Interviewer: The target is a bacterial DUF3299 domain-containing protein, with this sequence: MRRTLAFAFTACMVGVLPATSWAQATSASPAPRASATAPRHLLWTDLTPKDWDPGKLMRERFKGQNFDLLSDDDPKVQALMDAMRELWDAAPVNDAMNGVSGRLPGYIVPLEESAKGLKEFLLVPYYGACIHSPPPPANQIVHVRLAQPVKGFRTMDTVWVHGTLEVARSKSDMGVSAYRIDARKVEAYTREKPQPAR

The starting minibinder is: GLEEIKKELKEVRKELMRGFVPKKRGRELEKKYERLKREYRALGEEPDLQIEEIMEFIDILLPQWKARADPQLEQARKMLRGEPVQ

Backbone model:
């Protein structure tokens, strides 16, 4: 087991916790300061399970077939495209991310707007998703809901969405998302400044 | 009526947004969209803000679909060859 502690006055935990026990013991005061100026940065790469390999699934499904020289009217092209859509819409989640709070940066894809502003949208990890390239897999789309509409945001604006990430698969007018954030706040994106690792 | 047209426009937008639309299917969607625009105009009512926004988005999506049909097929081919997907 871990020897150092889970640390002296806290009943430990199981999960993965680095054993830099000396730093933890000596920094009893800094815990409230962690993220004092920046909330936890949620990562899009953590939303994809490490063992999910869609390329392998496609190669198994279409083993022995060649698609390099087909015309766009060939039935094989439709079957290939349908399989891509199915695979991406069924993309599995990382259950460990359920209930994790922080902020997630991304680009806005409006679902429905009114004269009062934007209330509901999809957040996507890169510019042009759904416009210049296929929509990301469902585990790379987050359904964002706001309690009150906000003005001033448009398609492909870059934002931070603050809230708690939840596993909640949903079909919307714009696609399939595997996660949801009921947003506490949406703000224009500003890049985090590089910081020393300390 | 108006709600029916709105519902069908949402479905055209949804399919275009999902991606992986082969050229044949995309031409069918474009034809359906043009019909829906004619039906909307024929109603002669005041502009519906939601319909107008949906149509503006479809007007962006259709040229992008036309530009993306071949790259999307090549993305699938790359996955089959074991190459990284962009």
């Amino acid at each position: 087991m871990r020897r150092t502690l889970a640390f002296a006055f806290t009943a430990c935990m199981v999960g993965v916790l680095p054993a830099t026990s000396w730093a933890q013991a000596t920094s009893a005061s800094p815990a409230p300061r962690a993220s004092a100026t920046a909330p936890r940065h949620l990562l899009w790469t953590d939303l994809t399970p490490k063992d999910w390999d869609p390329g392998k699934l496609m190669r198994e499904r279409f083993k022995g077939q060649n698609f390099d020289l087909l015309s766009d009217d060939d039935p094989k092209v439709q079957a290939l495209m349908d399989a891509m859509r199915e695979l991406w819409d069924a993309a599995p989640v990382n259950d460990a991310m359920n209930g994790v709070s922080g902020r997630l940066p991304g680009y806005i894809v409006p679902l429905e707007e009114s004269a009062k502003g934007l209330k509901e949208f999809l957040l996507v990890p890169y510019y042009g998703a759904c416009i210049h390239s296929p929509p990301p897999p469902a585990n790379q789309i987050v359904h964002v809901r706001l309690a009150q509409p906000v003005k001033g945001f448009r398609t492909m604006d870059t934002v931070w969405v603050h809230g708690t990430l939840e596993v909640a698969r949903s079909k919307s007018d714009m696609g399939v998302s595997a996660y949801r954030i009921d947003a506490r706040k949406v703000e224009a994106y500003t890049r985090e400044k590089p910081q020393p690792a300390r | 009526g108006l709600e029916e047209i709105k519902k069908e426009l949402k479905e055209v937008r949804k399919e275009l947004m999902r991606g992986f639309v082969p050229k044949k299917r995309g031409r069918e969607l474009e034809k359906k969209y043009e019909r829906l625009k004619r039906e909307y105009r024929a109603l002669g009512e005041e502009p519906d803000l939601q319909i107008e926004e949906i149509m503006e988005f479809i007007d962006i999506l259709l040229p992008q679909w036309k530009a993306r049909a071949d790259p999307q097929l090549e993305q699938a081919r790359k996955m089959l060859r074991g190459e990284p997907v962009q």

Designer: All the structures and outcomes here are computed from models of the binding interface rather than measured.

Interviewer: What does the binder replacement F57L do?

Designer: Predicted affinity rises, and this mutant becomes the parent sequence. In helix 3, Phe57 rests against target Ile131, Thr155 and Met174, whereas leucine only grazes Ile131. The smaller side chain may let helix 1 settle, since binder Lys14 gains a salt bridge to target Asp173.

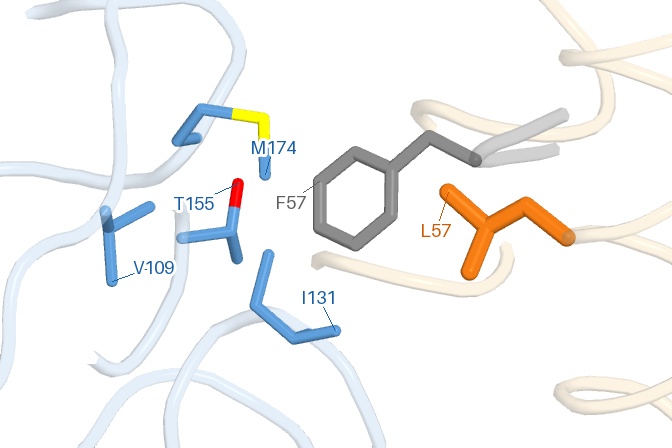
F57L, with the old side chain in gray, the new one in orange, and target Val109, Ile131, Thr155 and Met174 in blue. In every panel, a dashed line is a polar contact in that particular model; the text follows the consensus of the predictions, so the two can differ.

Interviewer: And F20Y with R81Y?

Designer: The pair is predicted to destabilize the complex greatly. Binder loop residue Phe20 lies against target Met81, Met84, Arg85 and Trp88. Tyrosine keeps only Met81 of these and hydrogen-bonds to the target's Asp72 backbone. In helix 3, Tyr81 loses arginine's salt bridge to target Asp68. Either replacement could be responsible.

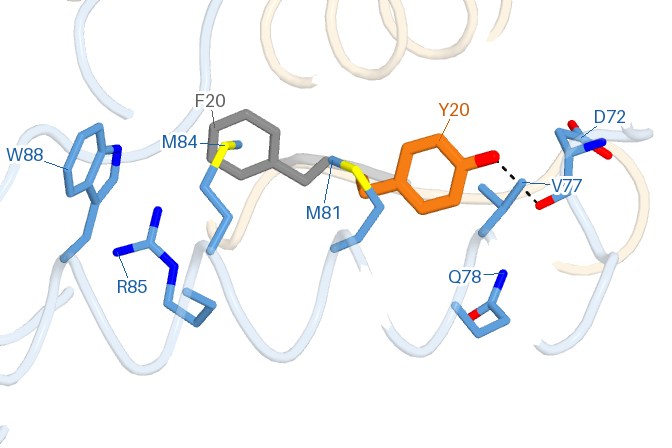
F20Y near target Asp72, Met81, Met84, Arg85 and Trp88.

Interviewer: How does R25K fare?

Designer: Predicted affinity falls. Arg25, in helix 2, only brushes target Gln78, and lysine makes no lasting contact. The binder shifts, and its Phe20 leaves target Met84, though the local contacts don't explain why.

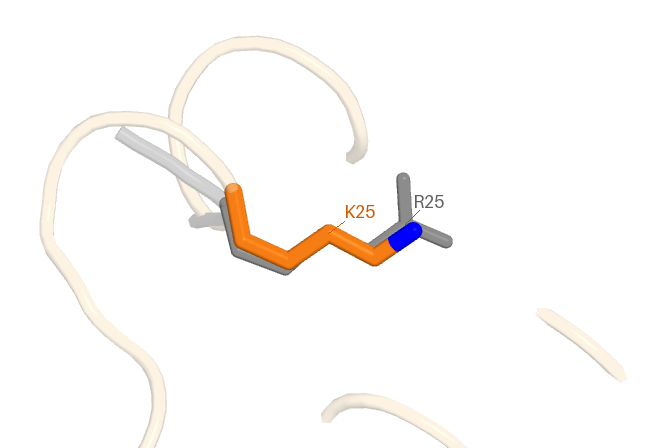
R25K, with the old binder overlaid on the new pose and no target residue near enough to draw.

Interviewer: What about P22S with L80E?

Designer: Predicted affinity falls sharply, and the binder cannot be placed reliably. In the parent sequence, loop residue Pro22 touches target Gln78 and Met81, while binder Leu80 sits among target Met58, Phe62, Phe67 and Leu80. A charge in that oily pocket is probably costly, but the serine may contribute too.

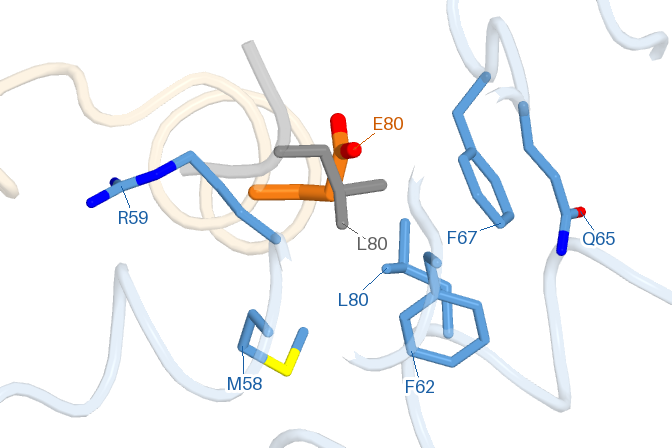
L80E among target Met58, Phe62, Phe67 and Leu80.

Interviewer: What happens with R77N?

Designer: It is predicted to destabilize the complex. Arg77, in helix 3, hydrogen-bonds to the target's Phe67 backbone and lies along Phe67 and Asp68. Asparagine seems too short for that, only skimming target Phe67 and Leu70. Binder Arg81 also loses its salt bridge.

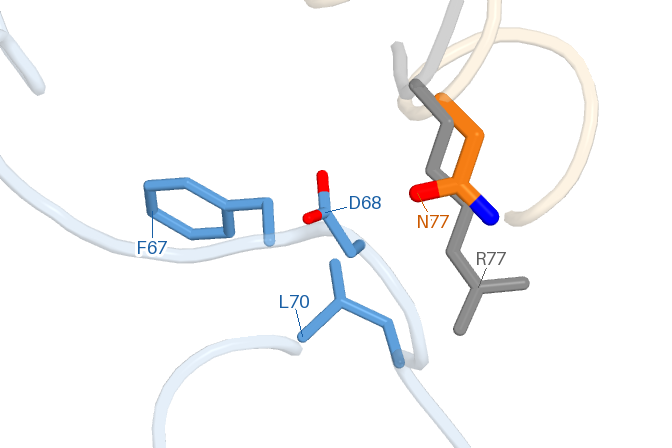
R77N beside target Phe67, Asp68 and Leu70.

Interviewer: And G19Y?

Designer: Predicted affinity stays about the same, so the parent sequence stands. Gly19, in the binder's loop, hardly reaches target Pro134, while tyrosine meets target Met81, Met84 and Arg85. However, the binder moves and its Arg18 lets go of target Arg85, so gains and losses may cancel.

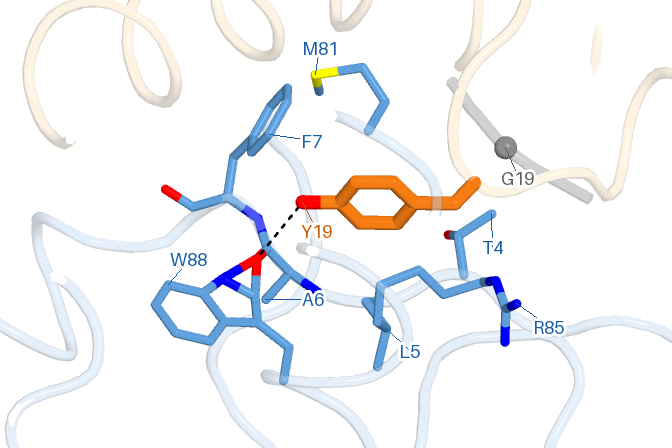
G19Y near target Met81, Arg85 and Trp88, with the old binder overlaid on the new pose.

Interviewer: What does M17F do?

Designer: It is predicted to stabilize the complex and is carried forward. Met17, in helix 1, touches target Cys130, whereas phenylalanine reaches target Val109, Leu122, Val124, Ile141 and Met174. Its broad ring appears to fill a hydrophobic pocket that methionine leaves unused.

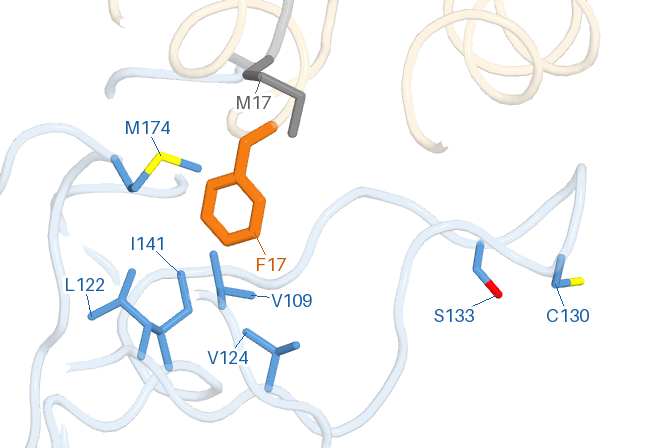
M17F among target Val109, Leu122, Val124, Cys130, Ile141 and Met174.

Interviewer: How about F17V with L73R?

Designer: Predicted affinity drops steeply, leaving no dependable model of the complex. Valine probably cannot fill the ring's pocket, and arginine brings charge to helix 3 where Leu73 meets the target's nonpolar Val77. This mutant cannot separate the two effects.

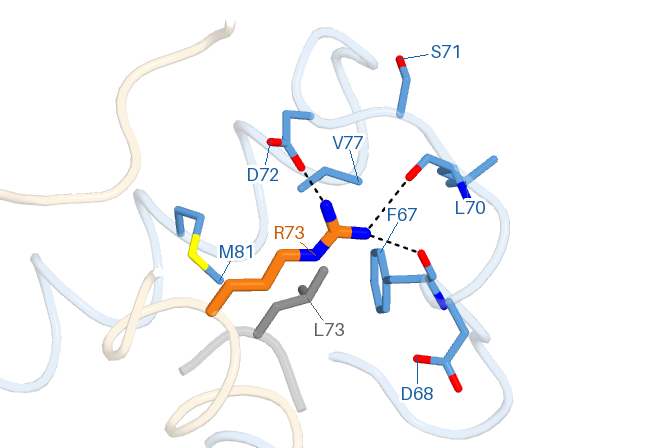
L73R near target Leu70, Asp72, Val77 and Met81.

Interviewer: And R13Y?

Designer: There is little change in predicted affinity, and Arg13 stays. At this helix 1 position, both side chains lean on target Met174. Tyrosine adds a hydrogen bond to target Tyr127, perhaps offset by binder Phe17 losing target Leu122 and Val124.

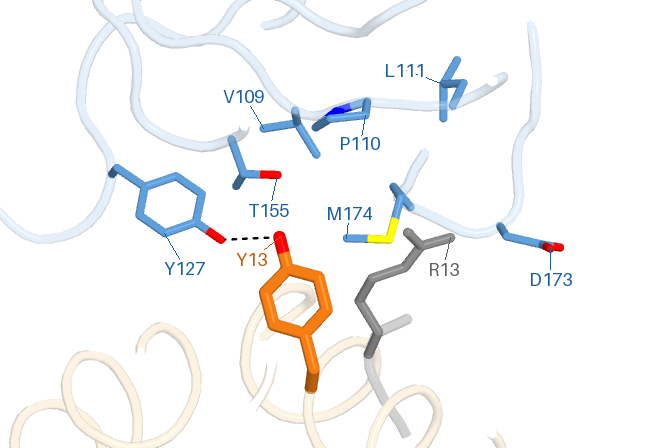
R13Y beside target Tyr127, Asp173 and Met174.

Interviewer: What comes of R68N?

Designer: Predicted affinity rises, giving a new parent sequence. Arg68, in helix 3, rests on target Ile131, while asparagine hydrogen-bonds to the backbone of target His132. A short amide may fit this target loop better than a long, charged side chain.

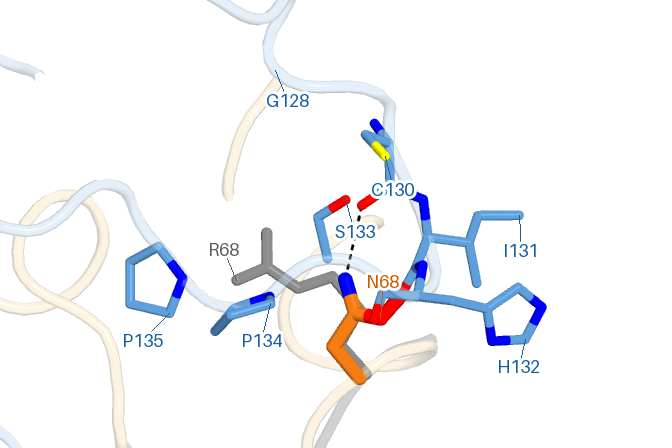
R68N alongside target Ile131, His132, Ser133 and Pro134.

Interviewer: What about P22L with E53Q?

Designer: Together they are predicted to stabilize the complex, and both are kept. Leu22 retains proline's contacts with target Gln78 and Met81 and adds Val77. In helix 3, Glu53 sits near the like charge of target Glu113, whereas neutral glutamine hydrogen-bonds to it and still touches target Pro110. Added packing, relieved repulsion or both could account for the gain.

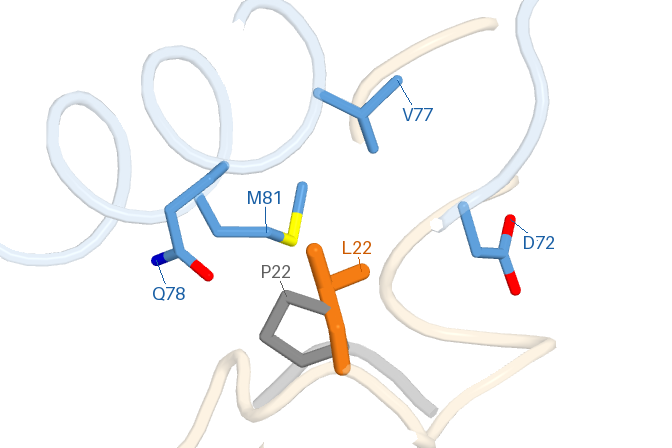
P22L near target Asp72, Val77, Gln78 and Met81.

Interviewer: How does F17I fare?

Designer: Predicted affinity falls a long way. Isoleucine keeps target Met174 and picks up Pro135, but loses Val109, Leu122, Val124 and Ile141 as the binder repositions. Hydrophobicity alone seems insufficient here, since isoleucine, like valine, is short and branches next to the backbone.

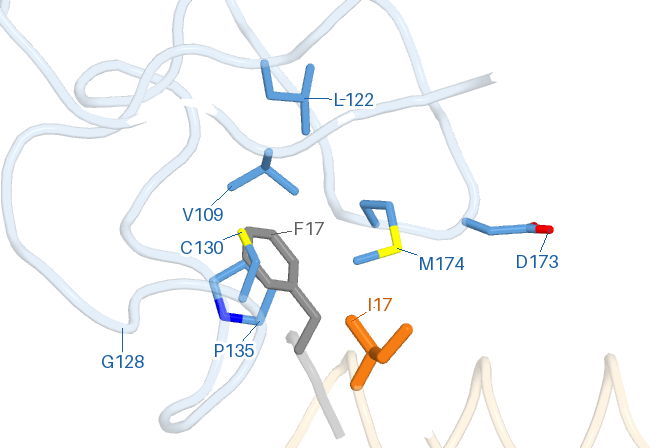
F17I among target Val109, Leu122, Pro135 and Met174.

Interviewer: And Q50V with G82Q?

Designer: Predicted affinity is essentially level, so neither is kept. Position 50, in helix 3, only grazes target Glu113 with either side chain. In the binder's tail, Gln82 turns a glancing contact with target Arg59 into a backbone hydrogen bond, with no evident net benefit.

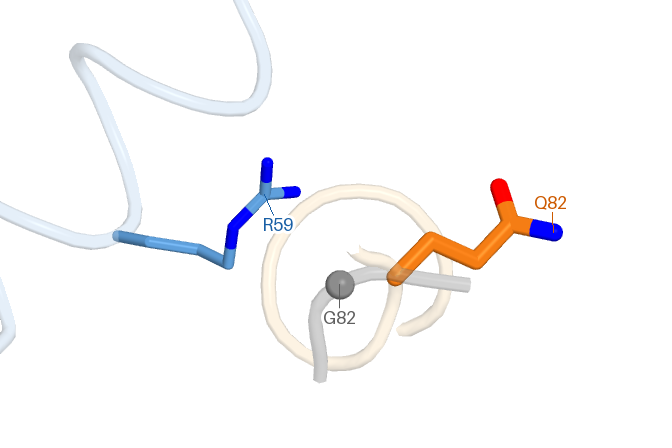
G82Q beside target Arg59.

Interviewer: What does R13F do?

Designer: It is predicted to destabilize the complex severely. Arg13 lies against target Met174, but this mutant has no trustworthy placement, so contacts cannot explain the result. Since tyrosine is tolerated and differs only by a hydroxyl, the position may need a polar tip.

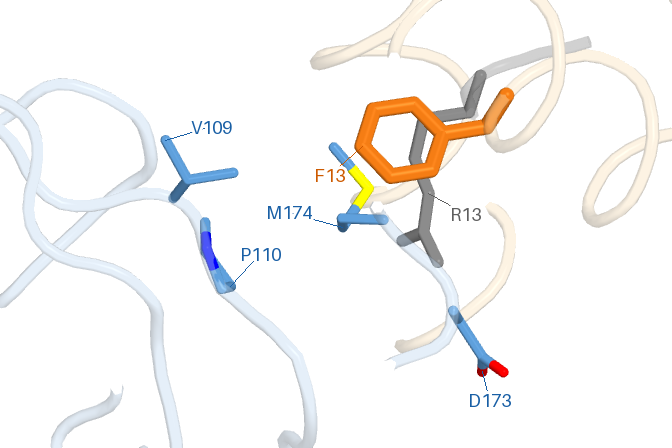
R13F overlaid on the earlier design's pose, near target Val109, Pro110, Asp173 and Met174.

Interviewer: How about Q75Y with L80V?

Designer: Predicted affinity rises, and both helix 3 replacements join the parent sequence. Gln75 touches target Pro134, and tyrosine extends that to Met84 and Trp88, a surface suited to an aromatic ring. Val80 keeps target Met58, Phe62 and Phe67 but no longer reaches target Leu80. The ring plausibly helps, though neither replacement is tested alone.

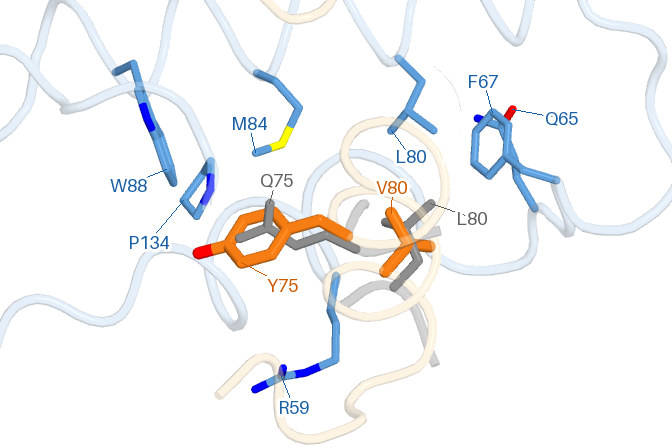
L80V and Q75Y with target Phe67, Leu80, Met84, Trp88 and Pro134.

Interviewer: And I60K?

Designer: Predicted affinity hardly moves, and Ile60 stays. In helix 3, isoleucine contacts target Tyr127, while lysine lies against target Thr155 and Met156. Binder Leu61 also loses target Tyr127, so this looks like an even trade.

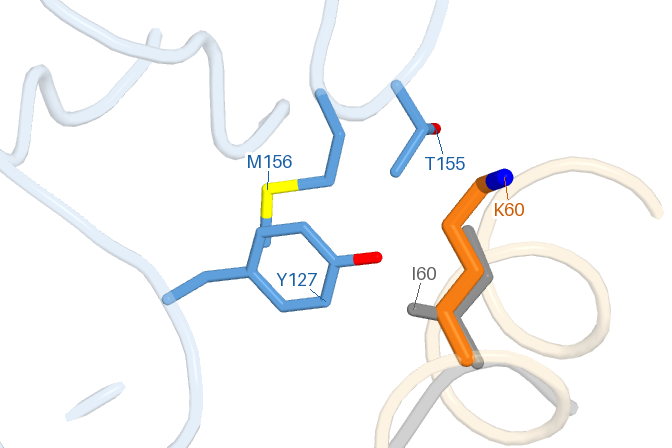
I60K near target Tyr127, Thr155 and Met156.

Interviewer: Which design comes out best overall?

Designer: The one carrying M17F, P22L, E53Q, F57L, R68N, Q75Y and L80V. Its predicted affinity is far above the start's, and its interface is modelled with confidence. Its sequence is: GLEEIKKELKEVRKELFRGFVLKKRGRELEKKYERLKREYRALGEEPDLQIEQIMELIDILLPQWKANADPQLEYARKMVRGEPVQ

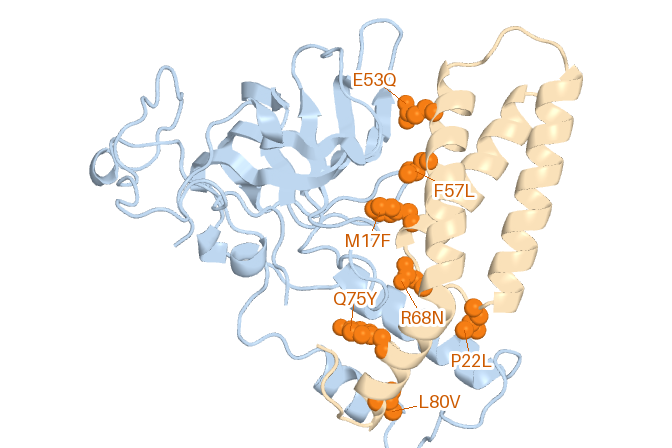
The whole final complex, with the target in pale blue, the binder in pale orange and side chains that differ from the start as orange spheres.

Interviewer: What does this target want from a binder?

Designer: The predictions favor well-fitted nonpolar contacts at several patches. Binder Phe17 reaches the pocket around target Val109, Leu122 and Ile141. Binder Phe20 and Tyr75 both cover target Met84 and Trp88, while binder Leu22 and Leu73 meet target Val77 and Met81. At binder position 80, leucine or valine suits target Met58, Phe62 and Phe67.

Around those patches, they favor the long reach of binder Arg77 and Arg81 toward the target's Phe67 backbone and Asp68. Elsewhere on the binder, they prefer leucine to phenylalanine at 57, asparagine to arginine at 68, arginine to lysine at 25, and probably a neutral amide at 53, opposite target Glu113.

They argue against short, branched side chains at binder position 17, phenylalanine at 13 and asparagine at 77. Charge at 73 or 80 and tyrosine at 20 also look unfavorable, though that evidence comes only from paired replacements. Extra contacts often bring no predicted gain when existing ones are lost in exchange.